# Antibody variants against an Escherichia tail fiber assembly protein

The target was a tail fiber assembly protein from Escherichia, or possibly one domain of it: MINIKNFTPYIPENPPVAWASYLISEDGQDWYECQTQFAEDTYKVAYGSDGIVRSISGDVSALFPLNMSVAEVESLPDGADIDGNWVFDGESVVARTLTAEEWQANAESQRSALISD

The starting binder was an antibody Fv: VH: QVQLQQSGPRLVRPSQTLSLTCAISGDSILNQKVAWSWIRQSPSRGLEWLGRTKFRLVWRNDYAVSVKSRITVNPDTSRNQFTLQLNSVTPEDTALYYCARLFFNLDEGPGSYFDYWGQGTLVTVSS VL: QSALTQPASVSGSPGQSITISCTGTSSGKEKYIFINWYQQHPDKAPKVLLYENNKRASGVSSRFSGSKSGNTASLTISGLQAEDQADYHCSSEKLGGQYVFGGGTKLTVL

Backbone model:
């Protein structure tokens, strides 16, 4: 399973498109070059230094992981989203532990949705 | 202002190759935030994505499973255009063909959508 | 047999609100996380209305809104106008660099 950490901006020595933006990982991989390492039938997950999932796509070319890491996962839990409620734990995407305020807001939203249906 | 201008024949005989060209103005075919795509539309199948080419240090292509054995999408950097080649056509390939730019909204999230479309070319496959 | 199912037609009167659904069928790993919506008038190319379920494309009226719950996305048009009479298509990426469109919905404004 691919997990390439900490992409940051850089300028390659011979950029094929001089005006494009480029990222390099902590271990020295160019973002565009390393895209070929990812499998086609997996989800690619961009996550911050706090582990929070900020981007998800089945198409690695749809990601631009500025100041983020990218992991490959075989599957996603139901309801997975980029709303700040999901983290990458080093193997998979799991629900984030919520604060008490977040728990109360979620419960109130769920009650409202049930009443209006 | 990005514009996509299509050209190519409107009548193709069965078993022949359908070839269409999409010329790009207002953007570069080397734009690494987009992909260059072909989509067709018919009354029986609706909108159907066929394939794309994109530049990510090298050219990379993706094709719809339904046409993968017959399709090629080729970039032409010198003319800032890309082509569709669909081999061994049958009357079931009769459709309105569009080229379209797939925009990857990288700065605002992971979303991608077709933001610019060509004018459409109605291609009829018949004897 | 699109993996994204839309009703074939909907209708409404001027000033009403209408909702068009787009439901993804699960096939193992496929989640259809982000749904886009396109409007297509007769003899015109489609035009993007919404992306990422609920984000409006540039220049799109706030009368168009989107939501998603589970495998079902919805496009809502409030304050229906005659010019809204068109075909509406949902779409999503699929695994393997693939894309899929729903079957389309014809909206009639009566």
């Amino acid at each position: 399973m691919i997990n390439i950490k900490n992409f940051t901006p850089y300028i390659p020595e011979n950029p094929p498109v001089a005006w494009a933006s480029y990222l390099i990982s902590e271990d020295g991989q160019d973002w565009y070059e390393c895209q070929t390492q990812f499998a086609e039938d997996t989800y690619k997950v961009a996550y911050g230094s706090d582990g929070i999932v900020r981007s998800i796509s089945g198409d690695v070319s749809a990601l631009f992981p500025l100041n983020m890491s990218v992991a490959e996962v075989e599957s996603l839990p139901d309801g997975a989203d980029i709303d700040g409620n999901w983290v990458f734990d080093g193997e998979s995407v799991v629900a984030r532990t919520l604060t008490a305020e977040e728990w109360q807001a979620n419960a109130e939203s769920q009650r409202s949705a049930l009443i209006s249906d | 202002q990005v514009q996509l201008q299509q050209s190519g024949p409107r009548l193709v005989r069965p078993s022949q190759t359908l070839s269409l060209t999409c010329a790009i103005s207002g953007d570069s075919i080397l734009n690494q935030k987009v992909a260059w795509s072909w989509i067709r539309q018919s009354p029986s199948r609706g909108l159907e994505w066929l394939g794309r080419t994109k530049f990510r240090l090298v050219w990379r292509n993706d094709y719809a499973v339904s046409v993968k054995s017959r399709i090629t999408v080729n970039p032409d950097t010198s003319r800032n255009q890309f082509t569709l080649q669909l081999n061994s056509v049958t009357p079931e390939d009769t459709a309105l063909y569009y080229c379209a730019r797939l925009f990857f909204n990288l700065d605002e999230g992971p979303g991608s959508y077709f933001d610019y479309w060509g004018q459409g070319t109605l291609v009829t496959v018949s004897s | 047999q699109s993996a994204l199912t839309q009703p074939a037609s909907v209708s409404g009167s001027p000033g009403q609100s209408i909702t068009i659904s787009c439901t993804g069928t699960s096939s193992g790993k496929e989640k259809y996380i982000f749904i886009n919506w396109y409007q297509q008038h007769p003899d015109k190319a489609p035009k993007v209305l919404l992306y990422e379920n609920n984000k409006r494309a540039s220049g799109v009226s706030s009368r168009f809104s989107g939501s998603k719950s589970g495998n079902t996305a919805s496009l809502t048009i409030s304050g229906l106008q005659a010019e809204d009479q068109a075909d509406y298509h949902c779409s999503s990426e699929k695994l393997g660099g693939q894309y899929v469109f729903g079957g389309g919905t014809k909206l009639t404004v009566l």

The site ran across target strand residues Tyr43 and Ser55 to Ser57, helical residues Tyr32, Ser61 and Ala62, and neighbouring loops. Those loops offered hydrophobic side chains, including Val17, Phe64, Leu76 and Ile82, and the acids Glu40, Asp41, Asp59, Glu74 and Asp78. Numbering is sequential along each chain. All structures and outcomes here came from computation, not measurement.

## Round 1

Heavy-chain p.Gln32Asn and p.Phe104Gln together ranked about the same as the start, which remained the running best. Asn32 hydrogen-bonded to target Tyr32, where glutamine had simply rested against it. Gln104 kept the phenylalanine's contact with target Ala62 but not with Ser61.

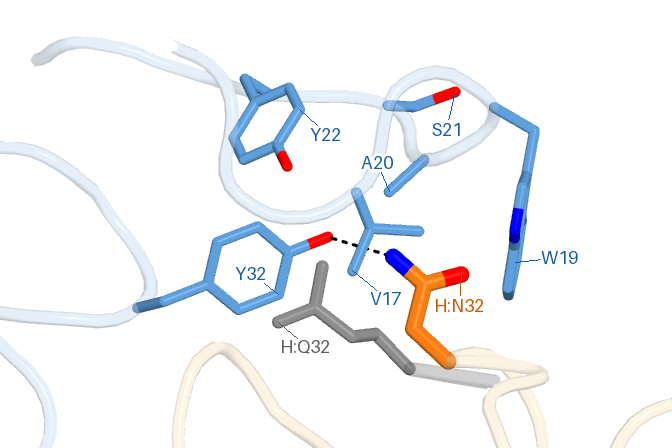
Heavy-chain p.Gln32Asn near target Val17, Ala20 and Tyr32, with the old side chain gray, the new one orange and target residues blue. Here and below, any dashes link polar atoms that lie close in one sampled model; a bond that most other predictions lack is treated as absent in the text.

## Round 2

Light-chain p.Lys31Ile ranked worse. Isoleucine preserved the backbone hydrogen bond to target Tyr43 and the contact with Leu76, but gave up the Tyr43 packing and the salt bridge to Asp78. Light-chain Lys29 also lost its bridge to target Glu74, so removing the charge probably unsettled more of this acidic patch.

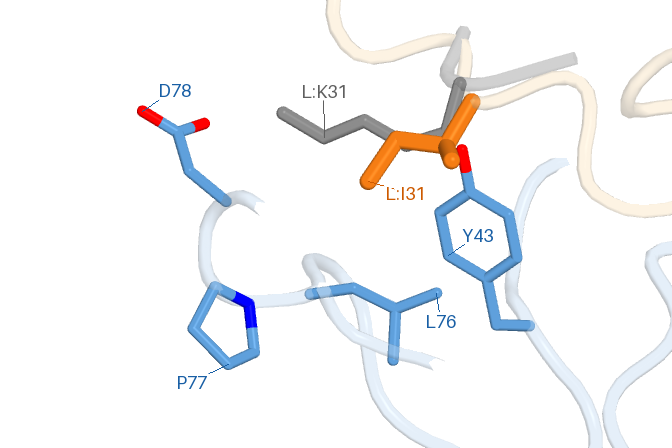
Light-chain p.Lys31Ile beside target Tyr43, Leu76 and Asp78.

## Round 3

On its own, heavy-chain p.Phe104Gln left the ranking essentially unchanged and was not kept. Glutamine stayed against target Ala62 and traded packing on Ser61 for a hydrogen bond to Asp59. The aromatic ring appeared dispensable on this partly polar surface.

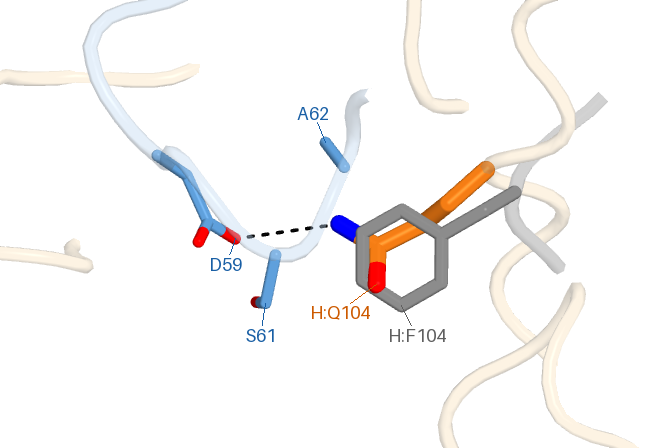
Heavy-chain p.Phe104Gln with target Asp59, Ser61 and Ala62.

## Round 4

With light-chain p.Lys31Pro, the design ranked far worse. The complex could not be modelled reliably, leaving no new contacts to inspect. Proline lacks both the charge that paired with target Asp78 and a backbone amide hydrogen, so it may also have broken the bond to target Tyr43 or distorted the loop.

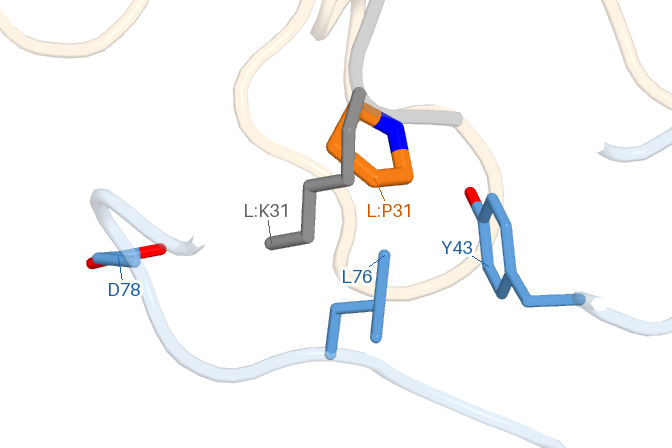
Light-chain p.Lys31Pro near target Tyr43, Leu76 and Asp78.

## Round 5

Light-chain p.Leu95Tyr ranked far worse too. Leucine had nestled against target Asp41, Thr42 and Tyr43, whereas the variant had no trustworthy placement. The larger, rigid ring may not have fitted, though no contacts were available to confirm that.

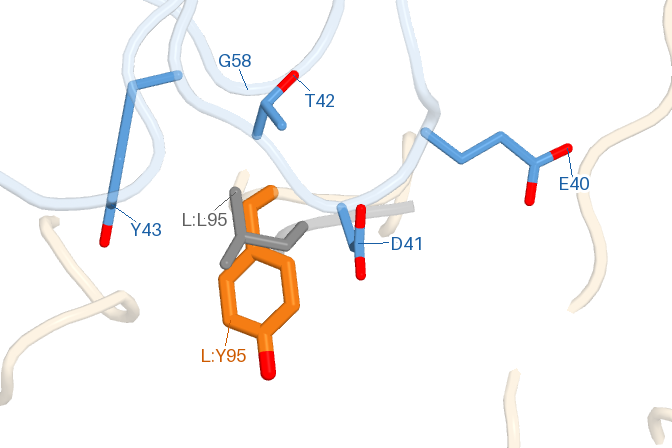
Light-chain p.Leu95Tyr beside target Asp41, Thr42 and Tyr43.

## Round 6

The light-chain edit p.Lys29Tyr ranked far worse than the running best. Its backbone still bonded to target Tyr43, but the lysine's salt bridges to Asp41 and Glu74 disappeared, along with its hydrogen bond to the Asp41 backbone. A neutral ring was presumably a poor substitute for an ammonium group between carboxylates.

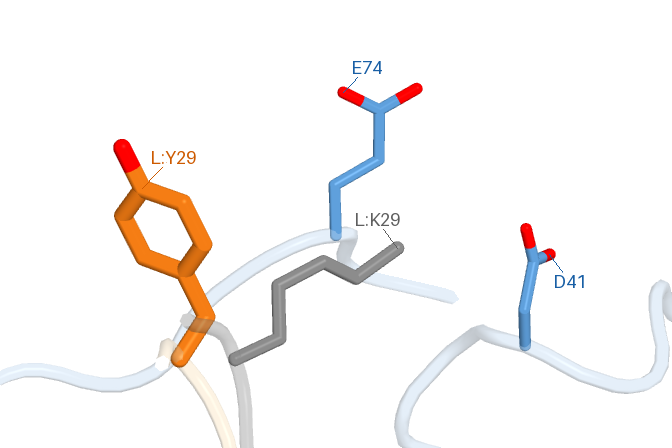
Light-chain p.Lys29Tyr with target Asp41 and Glu74.

## Round 7

Combining heavy-chain p.Phe104Met with light-chain p.Lys31Trp gave a design that ranked worse. Methionine retained target Ala62 but lost Ser61. Tryptophan held on to target Tyr43 while losing Leu76 and the Asp78 salt bridge. The missing charge echoed round 2, although this pairing could not separate the edits' effects.

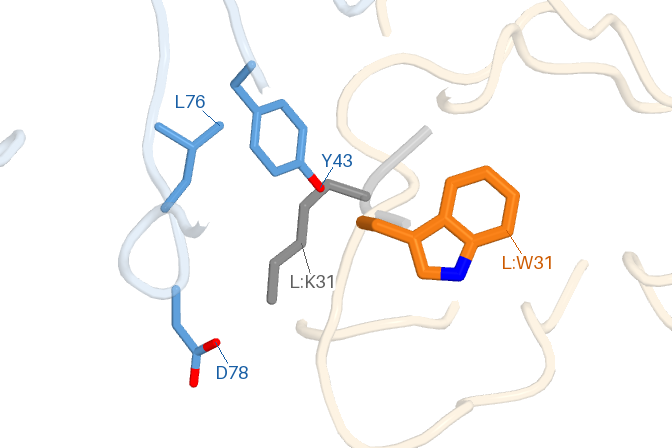
Light-chain p.Lys31Trp near target Tyr43, Leu76 and Asp78.

## Round 8

Heavy-chain p.Gln32Leu ranked better and became the running best. Glutamine had touched only target Tyr32, while leucine also reached Val17 and Ala20. This hydrophobic patch seemed to suit a nonpolar side chain better than the amide of either glutamine or asparagine. Elsewhere, light-chain Lys31 gained a hydrogen bond to the backbone of target Leu76.

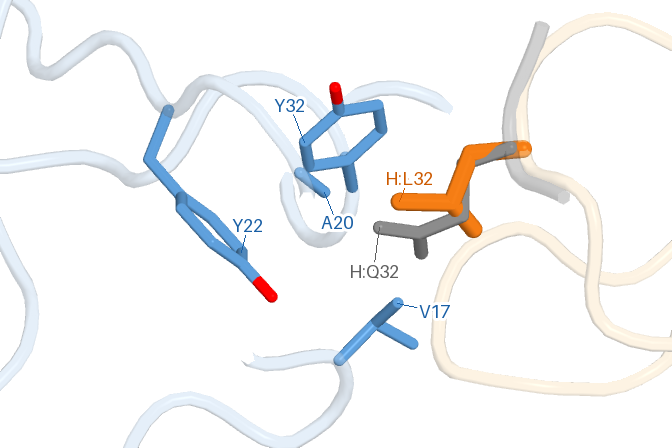
Heavy-chain p.Gln32Leu among target Val17, Ala20, Tyr22 and Tyr32.

## Round 9

Light-chain p.Gly96Lys ranked level with the running best and was set aside. The main-chain hydrogen bond with target Glu40 survived, and the new side chain lay along Glu40 and Asp41. It formed no salt bridge, suggesting that merely placing a positive charge near acids was not enough.

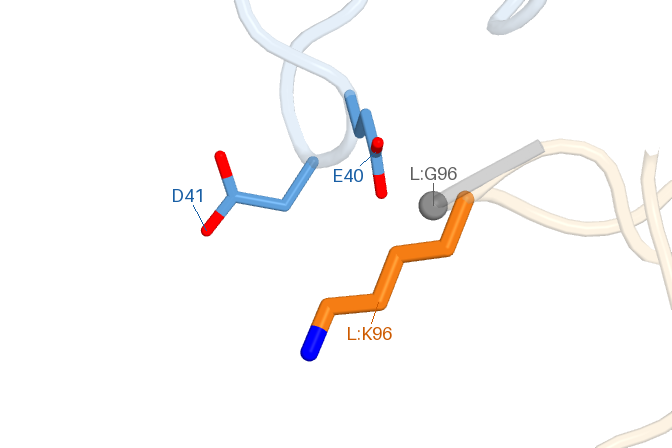
Light-chain p.Gly96Lys beside target Glu40 and Asp41.

## Round 10

After heavy-chain p.Asn31Tyr, the design ranked worse. Asparagine had made no consistent contact with the target, and tyrosine only grazed target Trp19. The contacts did not explain the decline.

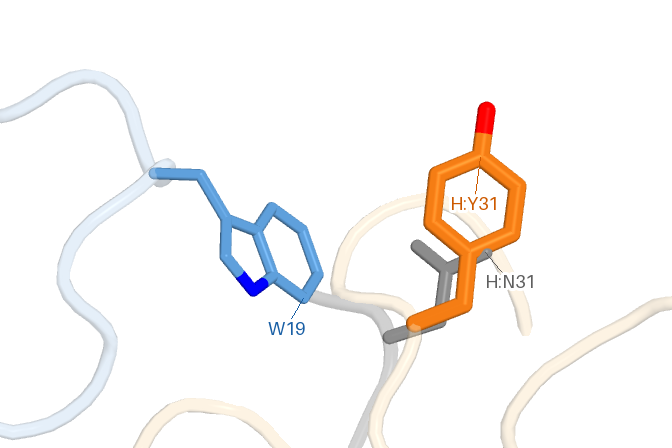
Heavy-chain p.Asn31Tyr near target Trp19.

## Round 11

Heavy-chain p.Phe104Ile and p.Pro110Leu ranked worse as a pair. Ile104 kept target Ala62 but lost Ser61, while Leu110 added target Ser55 and Ser57 to the proline's contacts with Ile56 and Ile82. Heavy-chain Arg60 lost its bond to the backbone of target Tyr32. Broader packing at position 110 did not carry the design, but neither edit could be blamed alone.

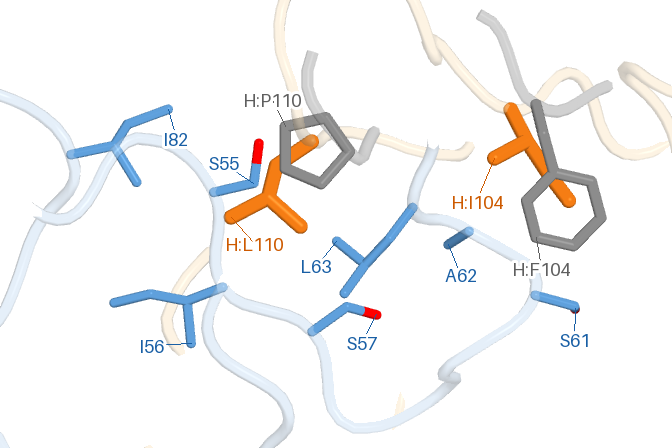
Heavy-chain p.Pro110Leu and p.Phe104Ile with target Ser55 to Ser57, Ala62 and Ile82.

## Round 12

Light-chain p.Lys31Leu ranked worse. Leucine retained only the packing against target Tyr43, forfeiting the lysine's hydrogen bonds, Leu76 contact and Asp78 salt bridge. As with isoleucine, light-chain Lys29 also let go of target Glu74. Hydrophobic bulk again seemed unable to replace the charge.

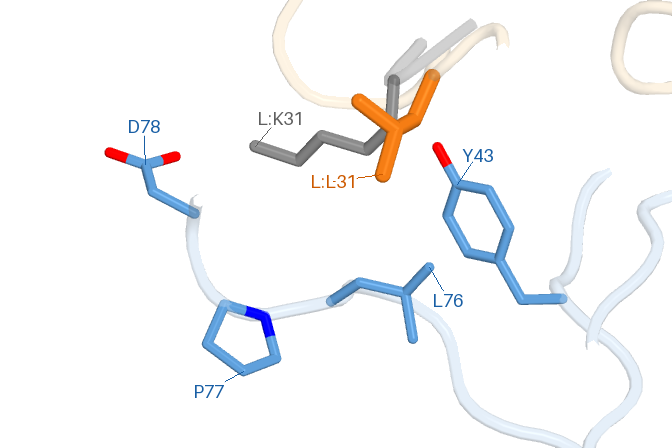
Light-chain p.Lys31Leu beside target Tyr43, Leu76 and Asp78.

## Round 13

Heavy-chain p.Leu57Met made no real difference to the ranking, so leucine stayed. Both side chains lay against target Pro16, Tyr22 and Tyr32, consistent with a surface that accepted either of these similarly sized hydrophobes.

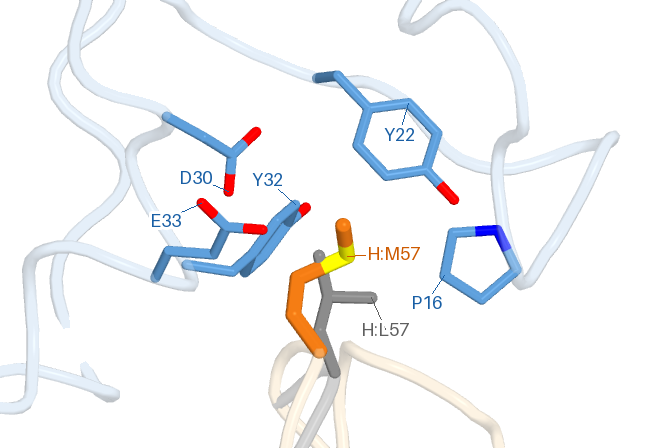
Heavy-chain p.Leu57Met among target Pro16, Tyr22 and Tyr32.

## Round 14

The heavy-chain edit p.Pro110Arg ranked about even and was not carried forward. Arginine kept the contact with target Ile82, lost Ile56 and found no salt bridge. The backbone of neighbouring heavy-chain Gly109 gained a hydrogen bond to target Ser55, perhaps offsetting the lost packing.

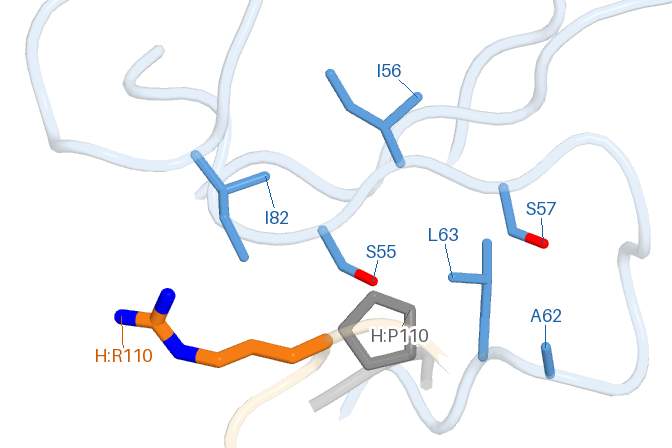
Heavy-chain p.Pro110Arg near target Ser55, Ile56 and Ile82.

## Round 15

Heavy-chain p.Pro110Gly ranked better, joining p.Gln32Leu in the running best. Proline had pressed against target Ile56 and Ile82, whereas glycine only brushed Ser55 to Ser57, Ala62 and Leu63. The new interactions lay elsewhere: heavy-chain Leu30 met target Trp19, and heavy-chain Lys54 formed a salt bridge with target Asp59 and a hydrogen bond to Ser61.

Those Lys54 bonds had also appeared in round 11, so they were unlikely to be the whole explanation. A small, flexible residue may have let CDR-H3 settle in a way that proline, leucine and arginine did not.

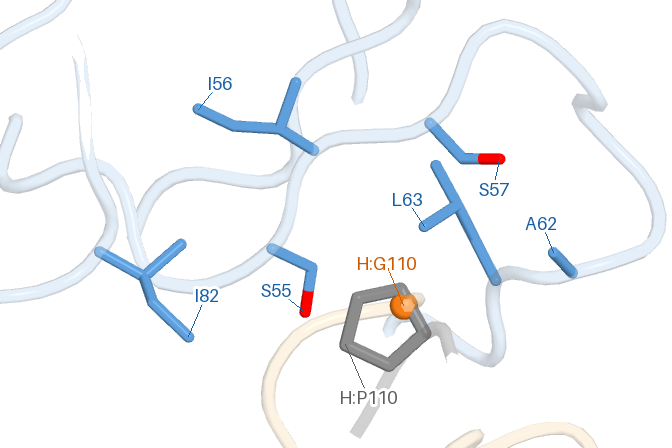
Heavy-chain p.Pro110Gly with target Ser55 to Ser57, Ala62, Leu63 and Ile82.

## Round 16

With heavy-chain p.Leu30Phe, the ranking held steady, and leucine was retained. Either side chain leaned on target Trp19, and the aromatic ring found no additional partner.

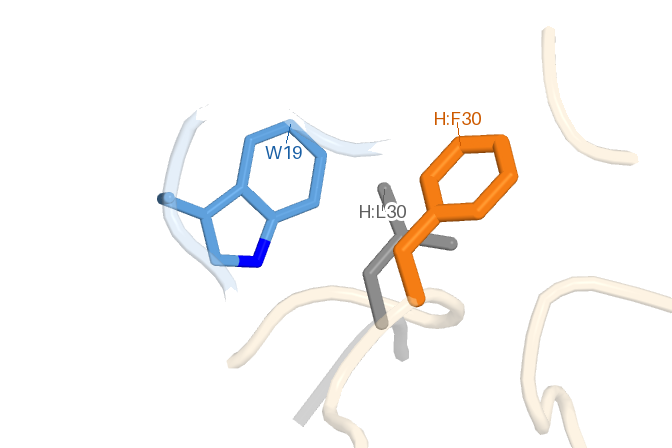
Heavy-chain p.Leu30Phe beside target Trp19.

## Round 17

Heavy-chain p.Arg60Gly and p.Leu106Gln together ranked better, and both entered the running best. Gly60 gave up the arginine's hydrogen bond to target Gln35 and made no lasting contact. Gln106 preserved the leucine's packing against target Ala62, Leu63 and Phe64 while adding a hydrogen bond to the Ser61 backbone. Heavy-chain Phe104 also came against target Asp59.

Glutamine can pack with its methylenes while its amide bonds to exposed backbone, which plausibly suited this spot. Removing the arginine could also have helped, however, and neither edit was tried alone.

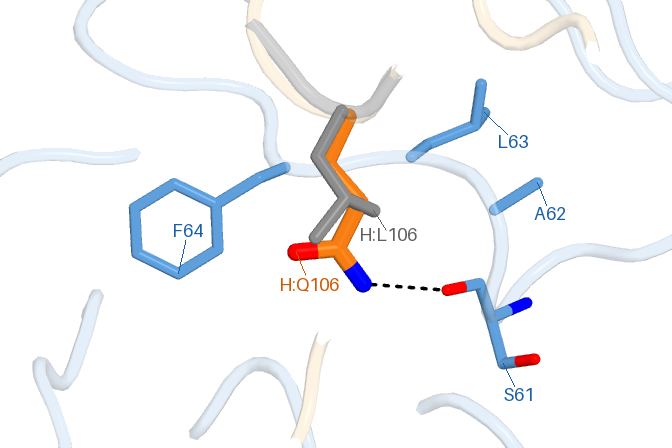
Heavy-chain p.Leu106Gln with target Ser61, Ala62, Leu63 and Phe64.

## The resulting design

The best design overall carried heavy-chain p.Gln32Leu, p.Arg60Gly, p.Leu106Gln and p.Pro110Gly, with the light chain unchanged. It ranked far better than the start, and its interface was predicted with confidence. In that model, the backbones of heavy-chain Glu108 and Gly109 hydrogen-bonded to target Ser55 and Ile56, respectively.

Its sequence was: VH: QVQLQQSGPRLVRPSQTLSLTCAISGDSILNLKVAWSWIRQSPSRGLEWLGRTKFRLVWGNDYAVSVKSRITVNPDTSRNQFTLQLNSVTPEDTALYYCARLFFNQDEGGGSYFDYWGQGTLVTVSS VL: QSALTQPASVSGSPGQSITISCTGTSSGKEKYIFINWYQQHPDKAPKVLLYENNKRASGVSSRFSGSKSGNTASLTISGLQAEDQADYHCSSEKLGGQYVFGGGTKLTVL

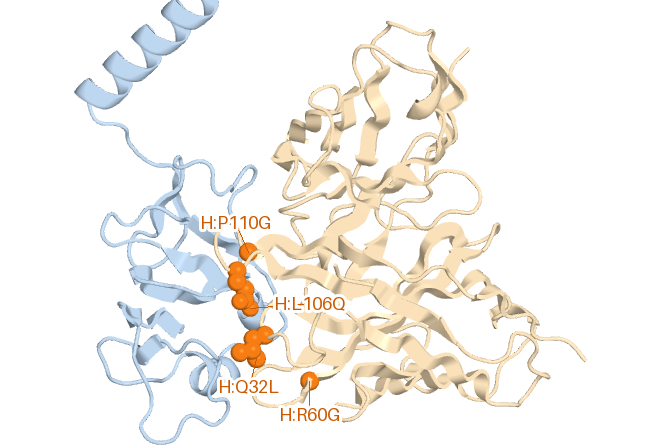
The whole final complex, with the target pale blue, the binder pale orange and side chains that differ from the start as orange spheres.

## What this target wants from a binder

On the light chain, the predictions favored lysines at positions 29 and 31, facing target Asp41, Glu74 and Asp78, with a backbone hydrogen bond to Tyr43. They also favored keeping light-chain Leu95 against target Asp41 and Tyr43.

On the heavy chain, they favored leucine at position 32 for the hydrophobic patch around target Ala20 and Tyr32, and glycine at 110 beside the target strand. Glutamine at 106, bonding to target Ser61, was favored together with glycine at 60. Heavy-chain Arg52 and Lys54 paired with target Asp59 in the final model but were never varied. There was latitude for leucine or phenylalanine at heavy-chain position 30, leucine or methionine at 57, and phenylalanine or glutamine at 104.

The predictions argued against hydrophobic or aromatic replacements for those light-chain lysines, proline at light-chain position 31, and tyrosine at light-chain 95 or heavy-chain 31. Overall, predicted binding was best with the salt bridges to the acidic patch intact, and simply enlarging a side chain brought no gain.